# Fitting a minibinder to the loops of a DUF3892 protein

A tryptophan, the largest of the amino acids, sits beside a leucine on a loop of our target, a DUF3892 domain-containing protein from Nitrososphaerota. Another loop presents neighbouring phenylalanines. The starting binder is a helical design of 76 residues that spans both loops.

Target sequence: MEEYEITCVKQDFFGNITHVEVNGKELRSETIVHWLRIKKYSFYTYKEDNKVYIYPKKNWLSGWFLTTDPYSDQANNLEFLCKC

Starting binder: SAERRRRTRRIKEDDRELHRLLMAGRLDEAERALEKILRAMAELGIPASEIASNRAYLERMLRRAREYLRREAASQ

Here is the predicted structure of the unmutated complex.
Amino acid sequence: MEEYEITCVKQDFFGNITHVEVNGKELRSETIVHWLRIKKYSFYTYKEDNKVYIYPKKNWLSGWFLTTDPYSDQANNLEFLCKC
Amino acid sequence: SAERRRRTRRIKEDDRELHRLLMAGRLDEAERALEKILRAMAELGIPASEIASNRAYLERMLRRAREYLRREAASQ
């Protein structure tokens, strides 16, 4: 399966990830969630120089979001990434 | 069930109202709405781990709104 790096993110006022950058192109987070859920592509990033994979997770109130730790109770834990 | 669907819709409506309260800077009301939402989720039998995730989501929004208002007051 093809793997792509997410290099930076955009957030709304509340800190929800709205867009990501992949290969210099801006994509909506919903697009990444969709591709992850249908297993079309894999996505990863680096946290403190460690490669970490991106997973989709469902939040009961806010819907689907992207996370590097699907087993954590934390919502939206991509906030460590550089902002586009 | 119809009752469960009705309660779910009400919680989602309360979440939208919470967002409006946050945008309006009515933080005490937003905090009370946060607790009401989480209590209603628990009464529906939503698992504690999922309630914890949703508390984290709501509390992040409250923190961001509070931080914004603090910065606005400092710039006045």
């Amino acid at each position: 399966m093809e793997e792509y790096e997410i290099t930076c993110v955009k957030q709304d006022f509340f800190g929800n990830i709205t867009h990501v950058e992949v290969n210099g192109k801006e994509l909506r987070s919903e697009t990444i969630v969709h591709w992850l859920r249908i297993k079309k592509y894999s996505f990863y990033t680096y946290k403190e120089d460690n490669k970490v994979y991106i997973y989709p997770k469902k939040n009961w109130l806010s819907g689907w979001f992207l996370t590097t730790d699907p087993y954590s109770d934390q919502a939206n834990n991509l906030e460590f990434l550089c902002k586009c | 069930s119809a009752e469960r669907r009705r309660r779910t819709r009400r919680i989602k409506e309360d979440d939208r109202e919470l967002h409006r309260l946050l945008m309006a800077g009515r933080l005490d009301e937003a905090e009370r709405a946060l607790e009401k939402i989480l209590r209603a989720m628990a009464e529906l039998g939503i698992p504690a781990s999922e309630i914890a995730s949703n508390r984290a989501y709501l509390e992040r929004m409250l923190r961001r709104a509070r931080e914004y208002l603090r910065r606005e007051a400092a710039s006045q």

Every structure and binding outcome here is computed, and none is measured. Each mutant is built on the running best and compared with it, and "position" always refers to the binder.

## The aromatic loops and their surroundings

What happens with M to R at position 23, which lies against target F13 and F14, plus R to K at position 60, which hydrogen-bonds to target N16 and the F14 backbone and pairs with E79? The combination is predicted to be roughly neutral. R23 still covers the rings, probably using its hydrocarbon stem, while K60 keeps the salt bridge but loses the hydrogen bonds.

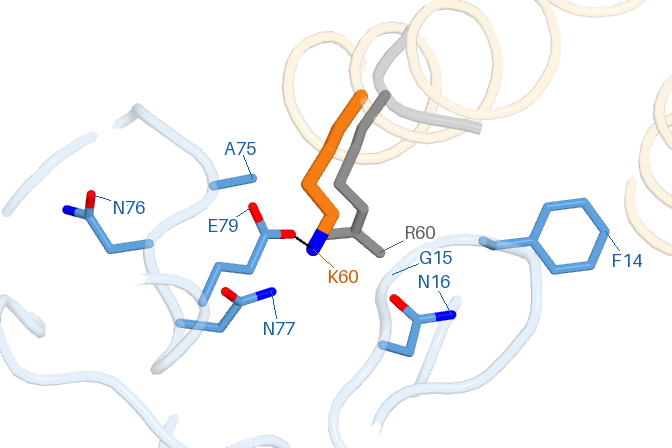
R to K at position 60, with the old side chain gray, the new one orange, and target residues including F14, N16 and E79 blue. Here and below, any dashes link polar atoms that lie close in one sampled model; the text counts only contacts that most of the models share.

How about T to N at position 8, which touches target W60, with A to L at position 52, next to target D73? This mutant is expected to be a weaker binder. Both contacts persist, leaving the decline unexplained.

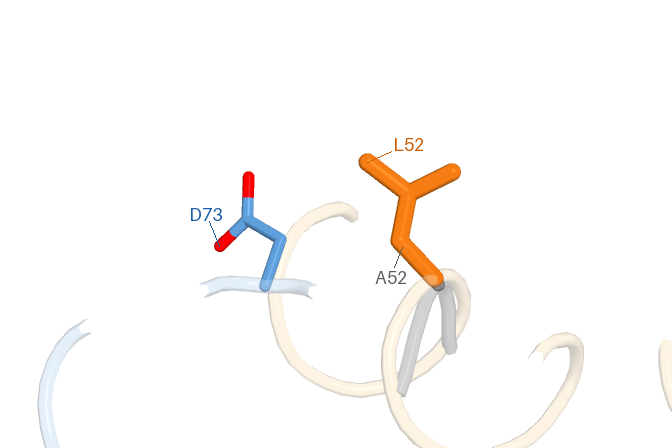
A to L at position 52, beside target D73.

What follows from K to E at position 12, against target W60, and L to W at position 22, against target F14? The mutant is predicted to bind far more weakly, and it has no reliable placement on the target. Tryptophan may crowd F14, though the charge reversal could also be responsible.

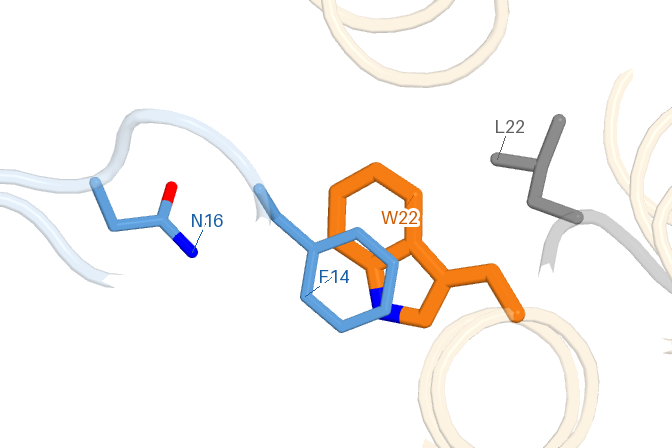
L to W at position 22, near target F14 and N16.

What about M to E at position 23, on target F13 and F14, with E to R at position 35, which makes no lasting contact? The result is a poorer predicted binder. E23 keeps F14 but loses F13, which binder A65 now touches, and R35 stays out of the interface. A carboxylate may be a poor cover for aromatic rings.

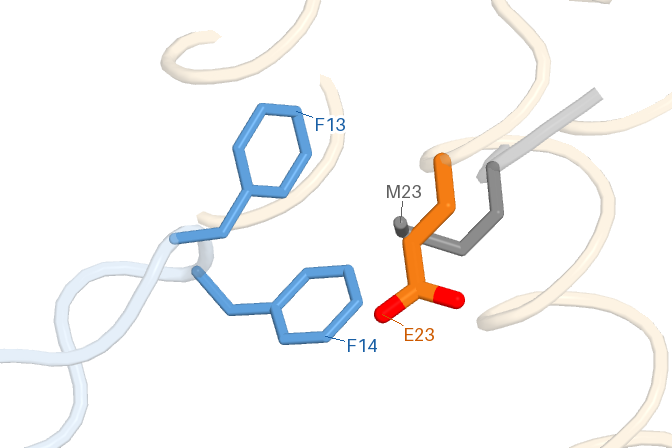
M to E at position 23, beside target F13 and F14.

How does the binder respond to M to W at position 23, on those same rings, plus L to E at position 44, on target W60? The pair is predicted to be strongly deleterious, and no dependable complex emerges. Putting a charge against W60 is a plausible cause, as is the added bulk at position 23.

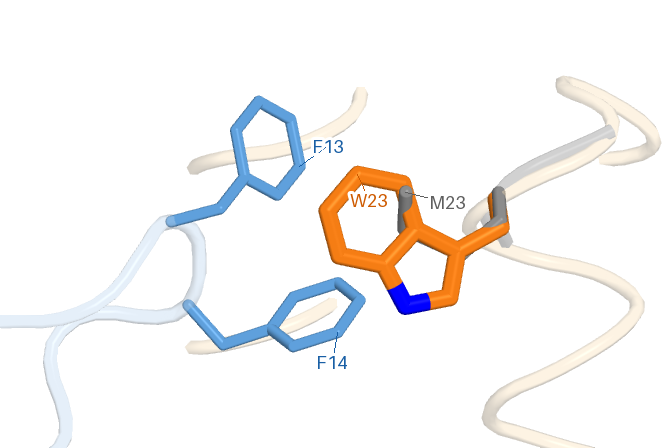
M to W at position 23, with target F13 and F14.

What if L to M at position 22, on target F14, accompanies R to L at position 60, which bonds to target F14, N16 and E79? This mutant is predicted to bind more weakly. M22 holds its contact, but L60 only grazes the target. Although binder R64 takes over the bonds to F14 and E79, contacts with target W60, L61 and D73 are lost elsewhere. Leucine may be ill suited to this polar patch.

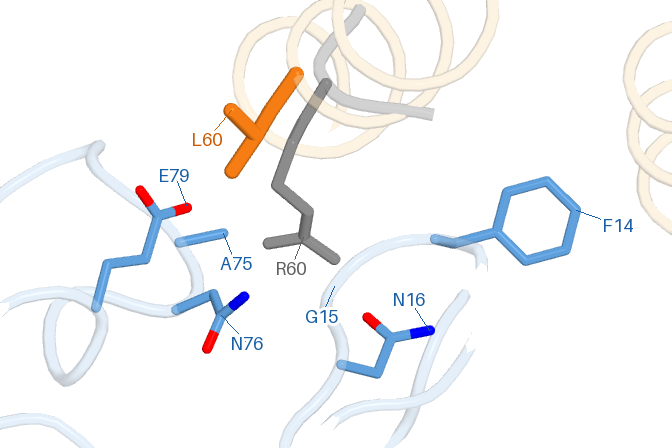
R to L at position 60, among target F14, N16, A75, N76 and E79.

What comes of E to L at position 50, against target W60, and M to Y at position 61, against target F14? A much weaker binder is expected, and its position on the target is uncertain. Rigid tyrosine may not fit where flexible methionine does, but the replacements cannot be judged separately.

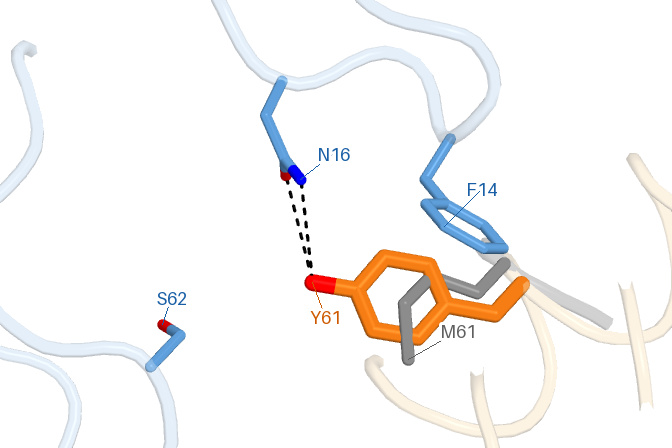
M to Y at position 61, near target F14, N16 and S62.

What is the effect of S to A at position 49, which skims target D73, with R to A at position 64, which hydrogen-bonds to target Q11 and rests on F14 and G15? The pair is predicted to be deleterious. A49 still skims D73, while A64 retains only F14, suggesting that arginine's reach is useful.

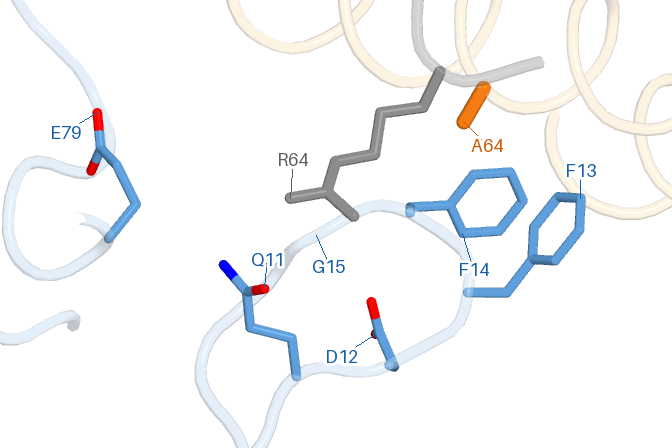
R to A at position 64, near target Q11, F14 and G15.

## Along the third helix and its neighbours

What happens when M to R at position 23, on target F13 and F14, joins N to D at position 54, which touches target W60 and L61 and hydrogen-bonds to N59 and the L61 backbone? This mutant is predicted to bind more tightly and becomes the running best. D54 hydrogen-bonds to the target backbone at W60, L61 and S62, and to the S62 side chain. R23 touches only F14, and some packing on W60 and L61 disappears elsewhere. A carboxylate gathering the loop's backbone NH groups is a likely explanation, though it is not tested alone.

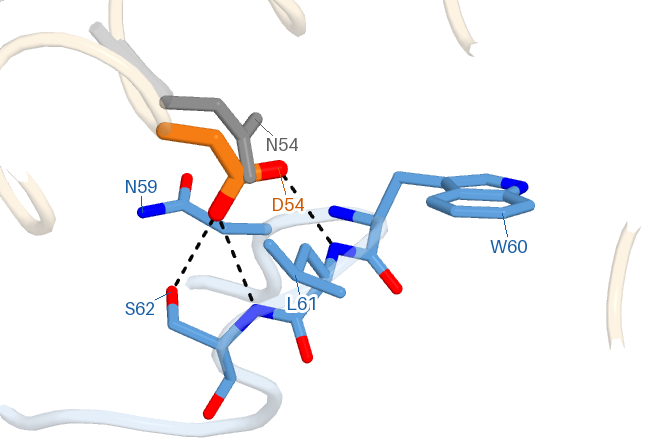
N to D at position 54, with target N59, W60, L61 and S62.

How does this design take H to Y at position 19, on target F14, and E to P at position 50, now only brushing target W60? It becomes a far poorer predicted binder, without a trustworthy binding arrangement. Proline may distort the third helix, or tyrosine may crowd F14.

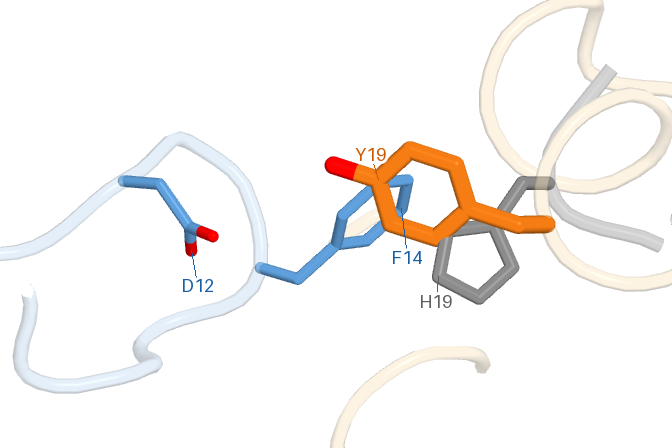
H to Y at position 19, near target D12 and F14.

What about E to R at position 50, at the fringe of target W60, with R to I at position 64, which contacts target Q11, F14 and G15? The mutant is expected to be a much weaker binder. R50 has no stable contact and I64 keeps only F14. Binder L58 also loses target L61, and binder R60 its bond to N16. As with alanine, a short nonpolar residue at position 64 may lack the reach and bonding needed.

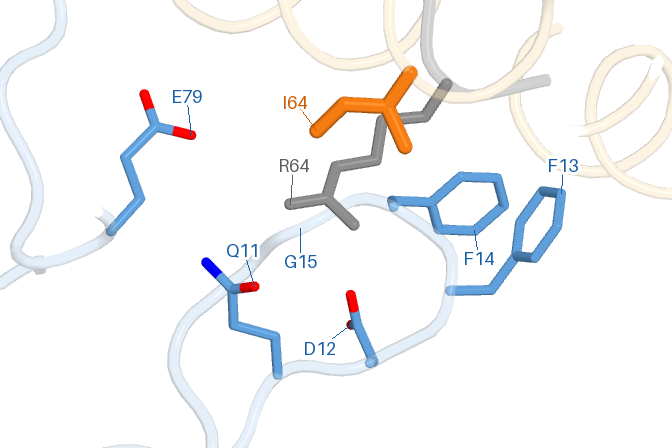
R to I at position 64, near target Q11, F14 and G15.

Where do R to E at position 23, on target F14, and D to M at position 54, bonded to the target's W60 loop, lead? Together they are predicted to be highly deleterious, leaving no credible docking. Methionine cannot reproduce aspartate's hydrogen bonds, and glutamate may again sit poorly by the rings.

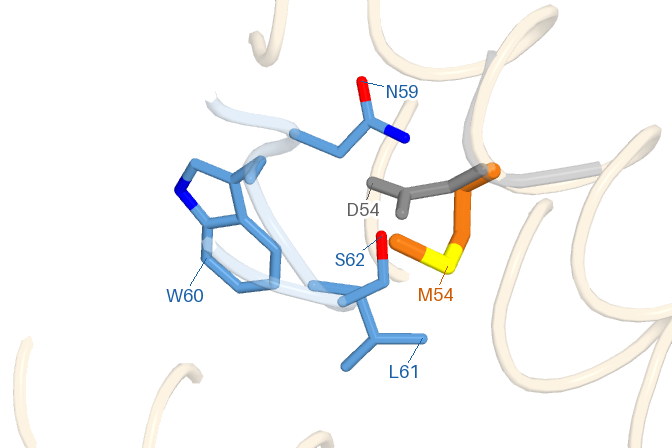
D to M at position 54, with the mutant laid onto the earlier design's pose beside target N59 through S62.

What changes with I to V at position 11, on target W60, and E to Q at position 50, just within reach of it? Predicted binding stays about the same, and the running best stands. Both residues keep their relationship to W60, so a slightly smaller hydrophobic side chain seems tolerable at position 11.

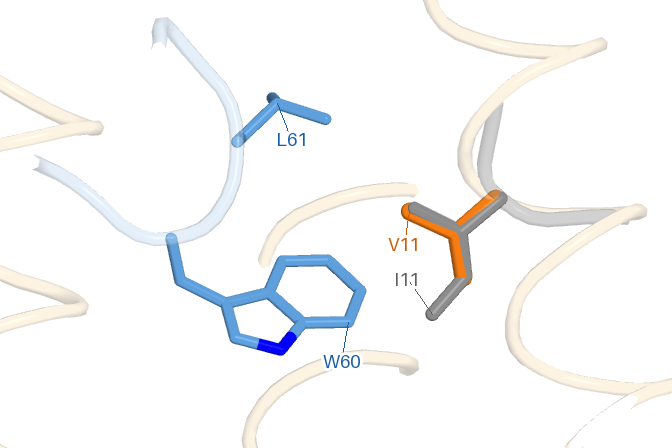
I to V at position 11, beside target W60 and L61.

What if D to N at position 54, bonded to the W60 loop, is combined with L to Y at position 58, on target L61? This mutant is predicted to bind much more weakly and cannot be placed with confidence. Asparagine is compatible with the starting complex, so suspicion falls on the bulky tyrosine, perhaps compounded by lost hydrogen bonds.

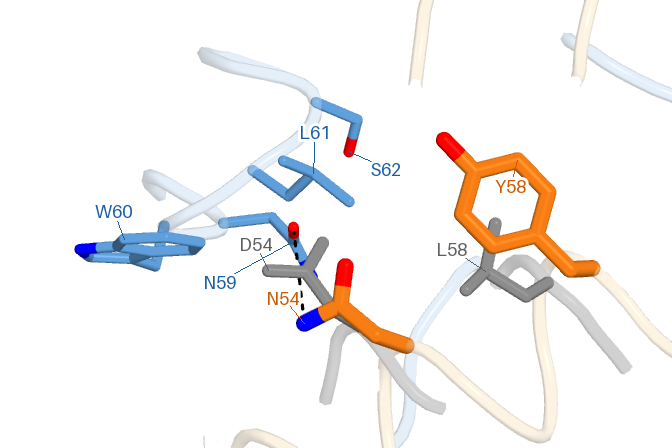
D to N at position 54 and L to Y at position 58, with target N59 through S62.

How do A to R at position 52, against target D73, and Y to H at position 68, against target F13, fare? They give a better predicted binder, and both are carried forward. R52 adds a salt bridge to D73, while H68 stays on F13 and hydrogen-bonds to its backbone. Either new polar contact could account for the gain.

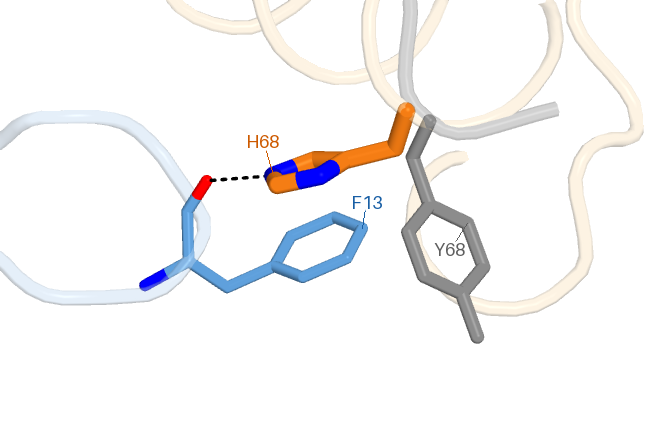
Y to H at position 68, beside target F13.

## The tryptophan loop and the polar rim

What results from E to L at position 50, which grazes target W60, and D to F at position 54, bonded to that loop? The pair is predicted to be severely deleterious. The binder adopts a different pose, with F54 on target F13 and F14 and L50 making no consistent contact. Losing the loop's hydrogen bonds may release it from its original orientation.

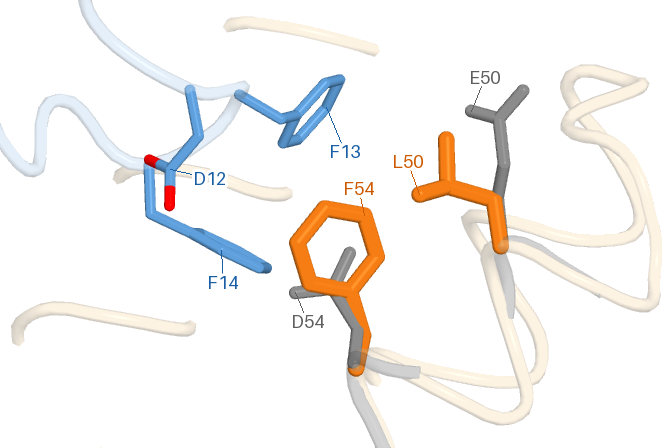
D to F at position 54 and E to L at position 50, with the old binder laid onto the new pose near target D12, F13 and F14.

What about R to F at position 23, which in the running best touches target F13 and F14, with M to F at position 41, on target W60? This is a far poorer predicted binder. F23 scarcely meets F14. F41 touches W60 and L61, but binder T8, I11 and L44 all lose W60, suggesting that the new ring disrupts the pocket around it.

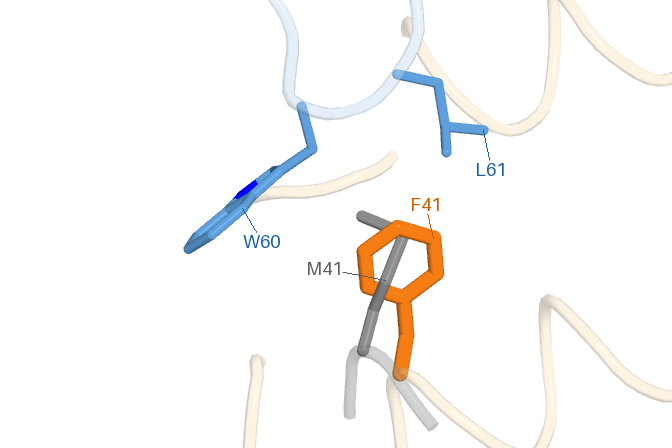
M to F at position 41, beside target W60 and L61.

How does D to Q at position 54, bonded to the W60 loop, combine with Y to N at position 57, on target N16 and S62? The pair is predicted to be about neutral and is not kept. Q54 makes the same hydrogen bonds as aspartate, and N57 bonds to S62. Well-placed acceptors may therefore matter more than charge at position 54.

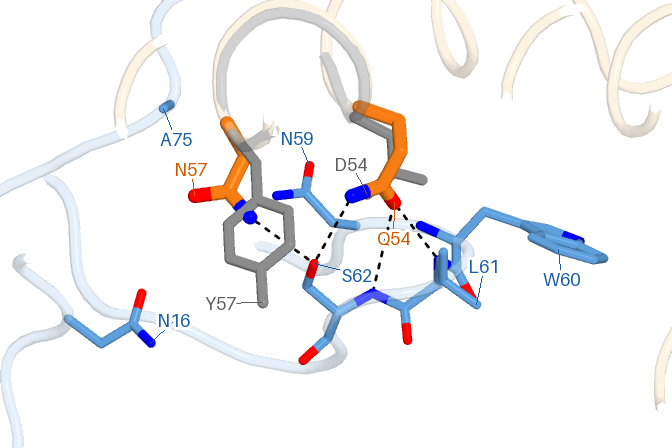
D to Q at position 54 and Y to N at position 57, with target N16 and N59 through S62.

And Y to N at position 57, on target N16 and S62, with R to E at position 60, which now bonds to the target's G15 backbone, touches A75 and pairs with E79? This mutant is expected to be a stronger binder and becomes the running best. N57 makes only glancing contacts, while E60 rests on target A75 and N76 and hydrogen-bonds to N76. Binder R64 now pairs with E79, which may offset the lost salt bridge. Neither replacement can take sole credit.

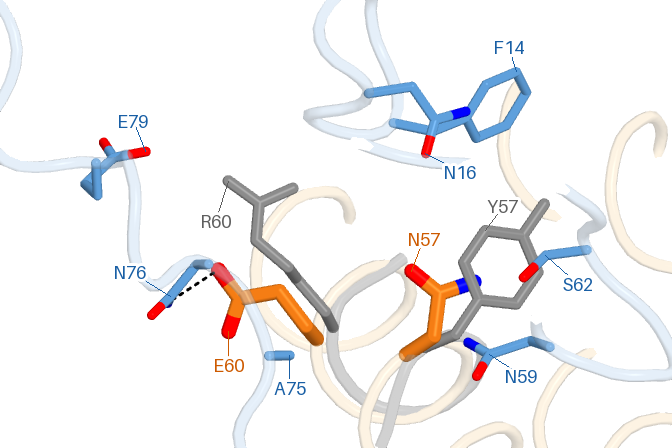
R to E at position 60 and Y to N at position 57, near target N16, S62, A75, N76 and E79.

## The whole interface

That mutant is the overall best and is predicted to bind far more tightly than the start. It carries the new residues R23, R52, D54, N57, E60 and H68.

Final binder: SAERRRRTRRIKEDDRELHRLLRAGRLDEAERALEKILRAMAELGIPASEIRSDRANLEEMLRRAREHLRREAASQ

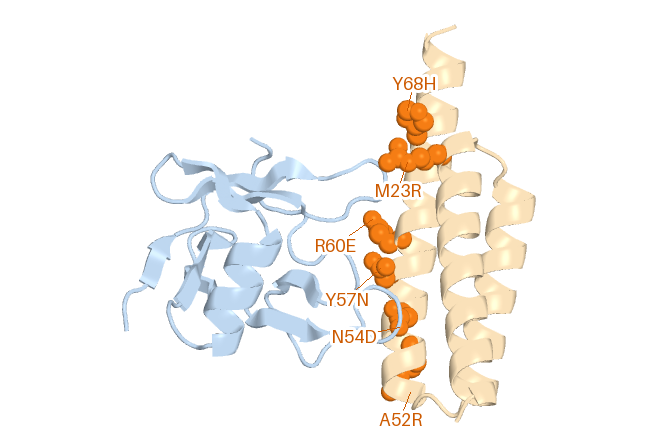
The final complex, with the target pale blue, the binder pale orange and side chains that differ from the start as orange spheres.

The predictions favor a snug, largely nonpolar cover for both loops. Binder T8, I11, M41, L44 and I46 surround target W60, and L58 meets target L61. Binder H19, L22, R23 and M61 cover target F14, while A65 and H68 meet F13. At position 54 they favor an acceptor that engages the W60 loop's backbone, aspartate or possibly glutamine. Around the rim they favor long polar side chains: R52 for target D73, E60 for N76 and R64 for E79, alongside a small N57.

Because replacements come in pairs, the warnings are tentative. The predictions disfavor larger aromatics at positions 19, 22, 23, 41, 58 and 61, glutamate at 23 or 44, and nonpolar side chains at 54, 60 or 64.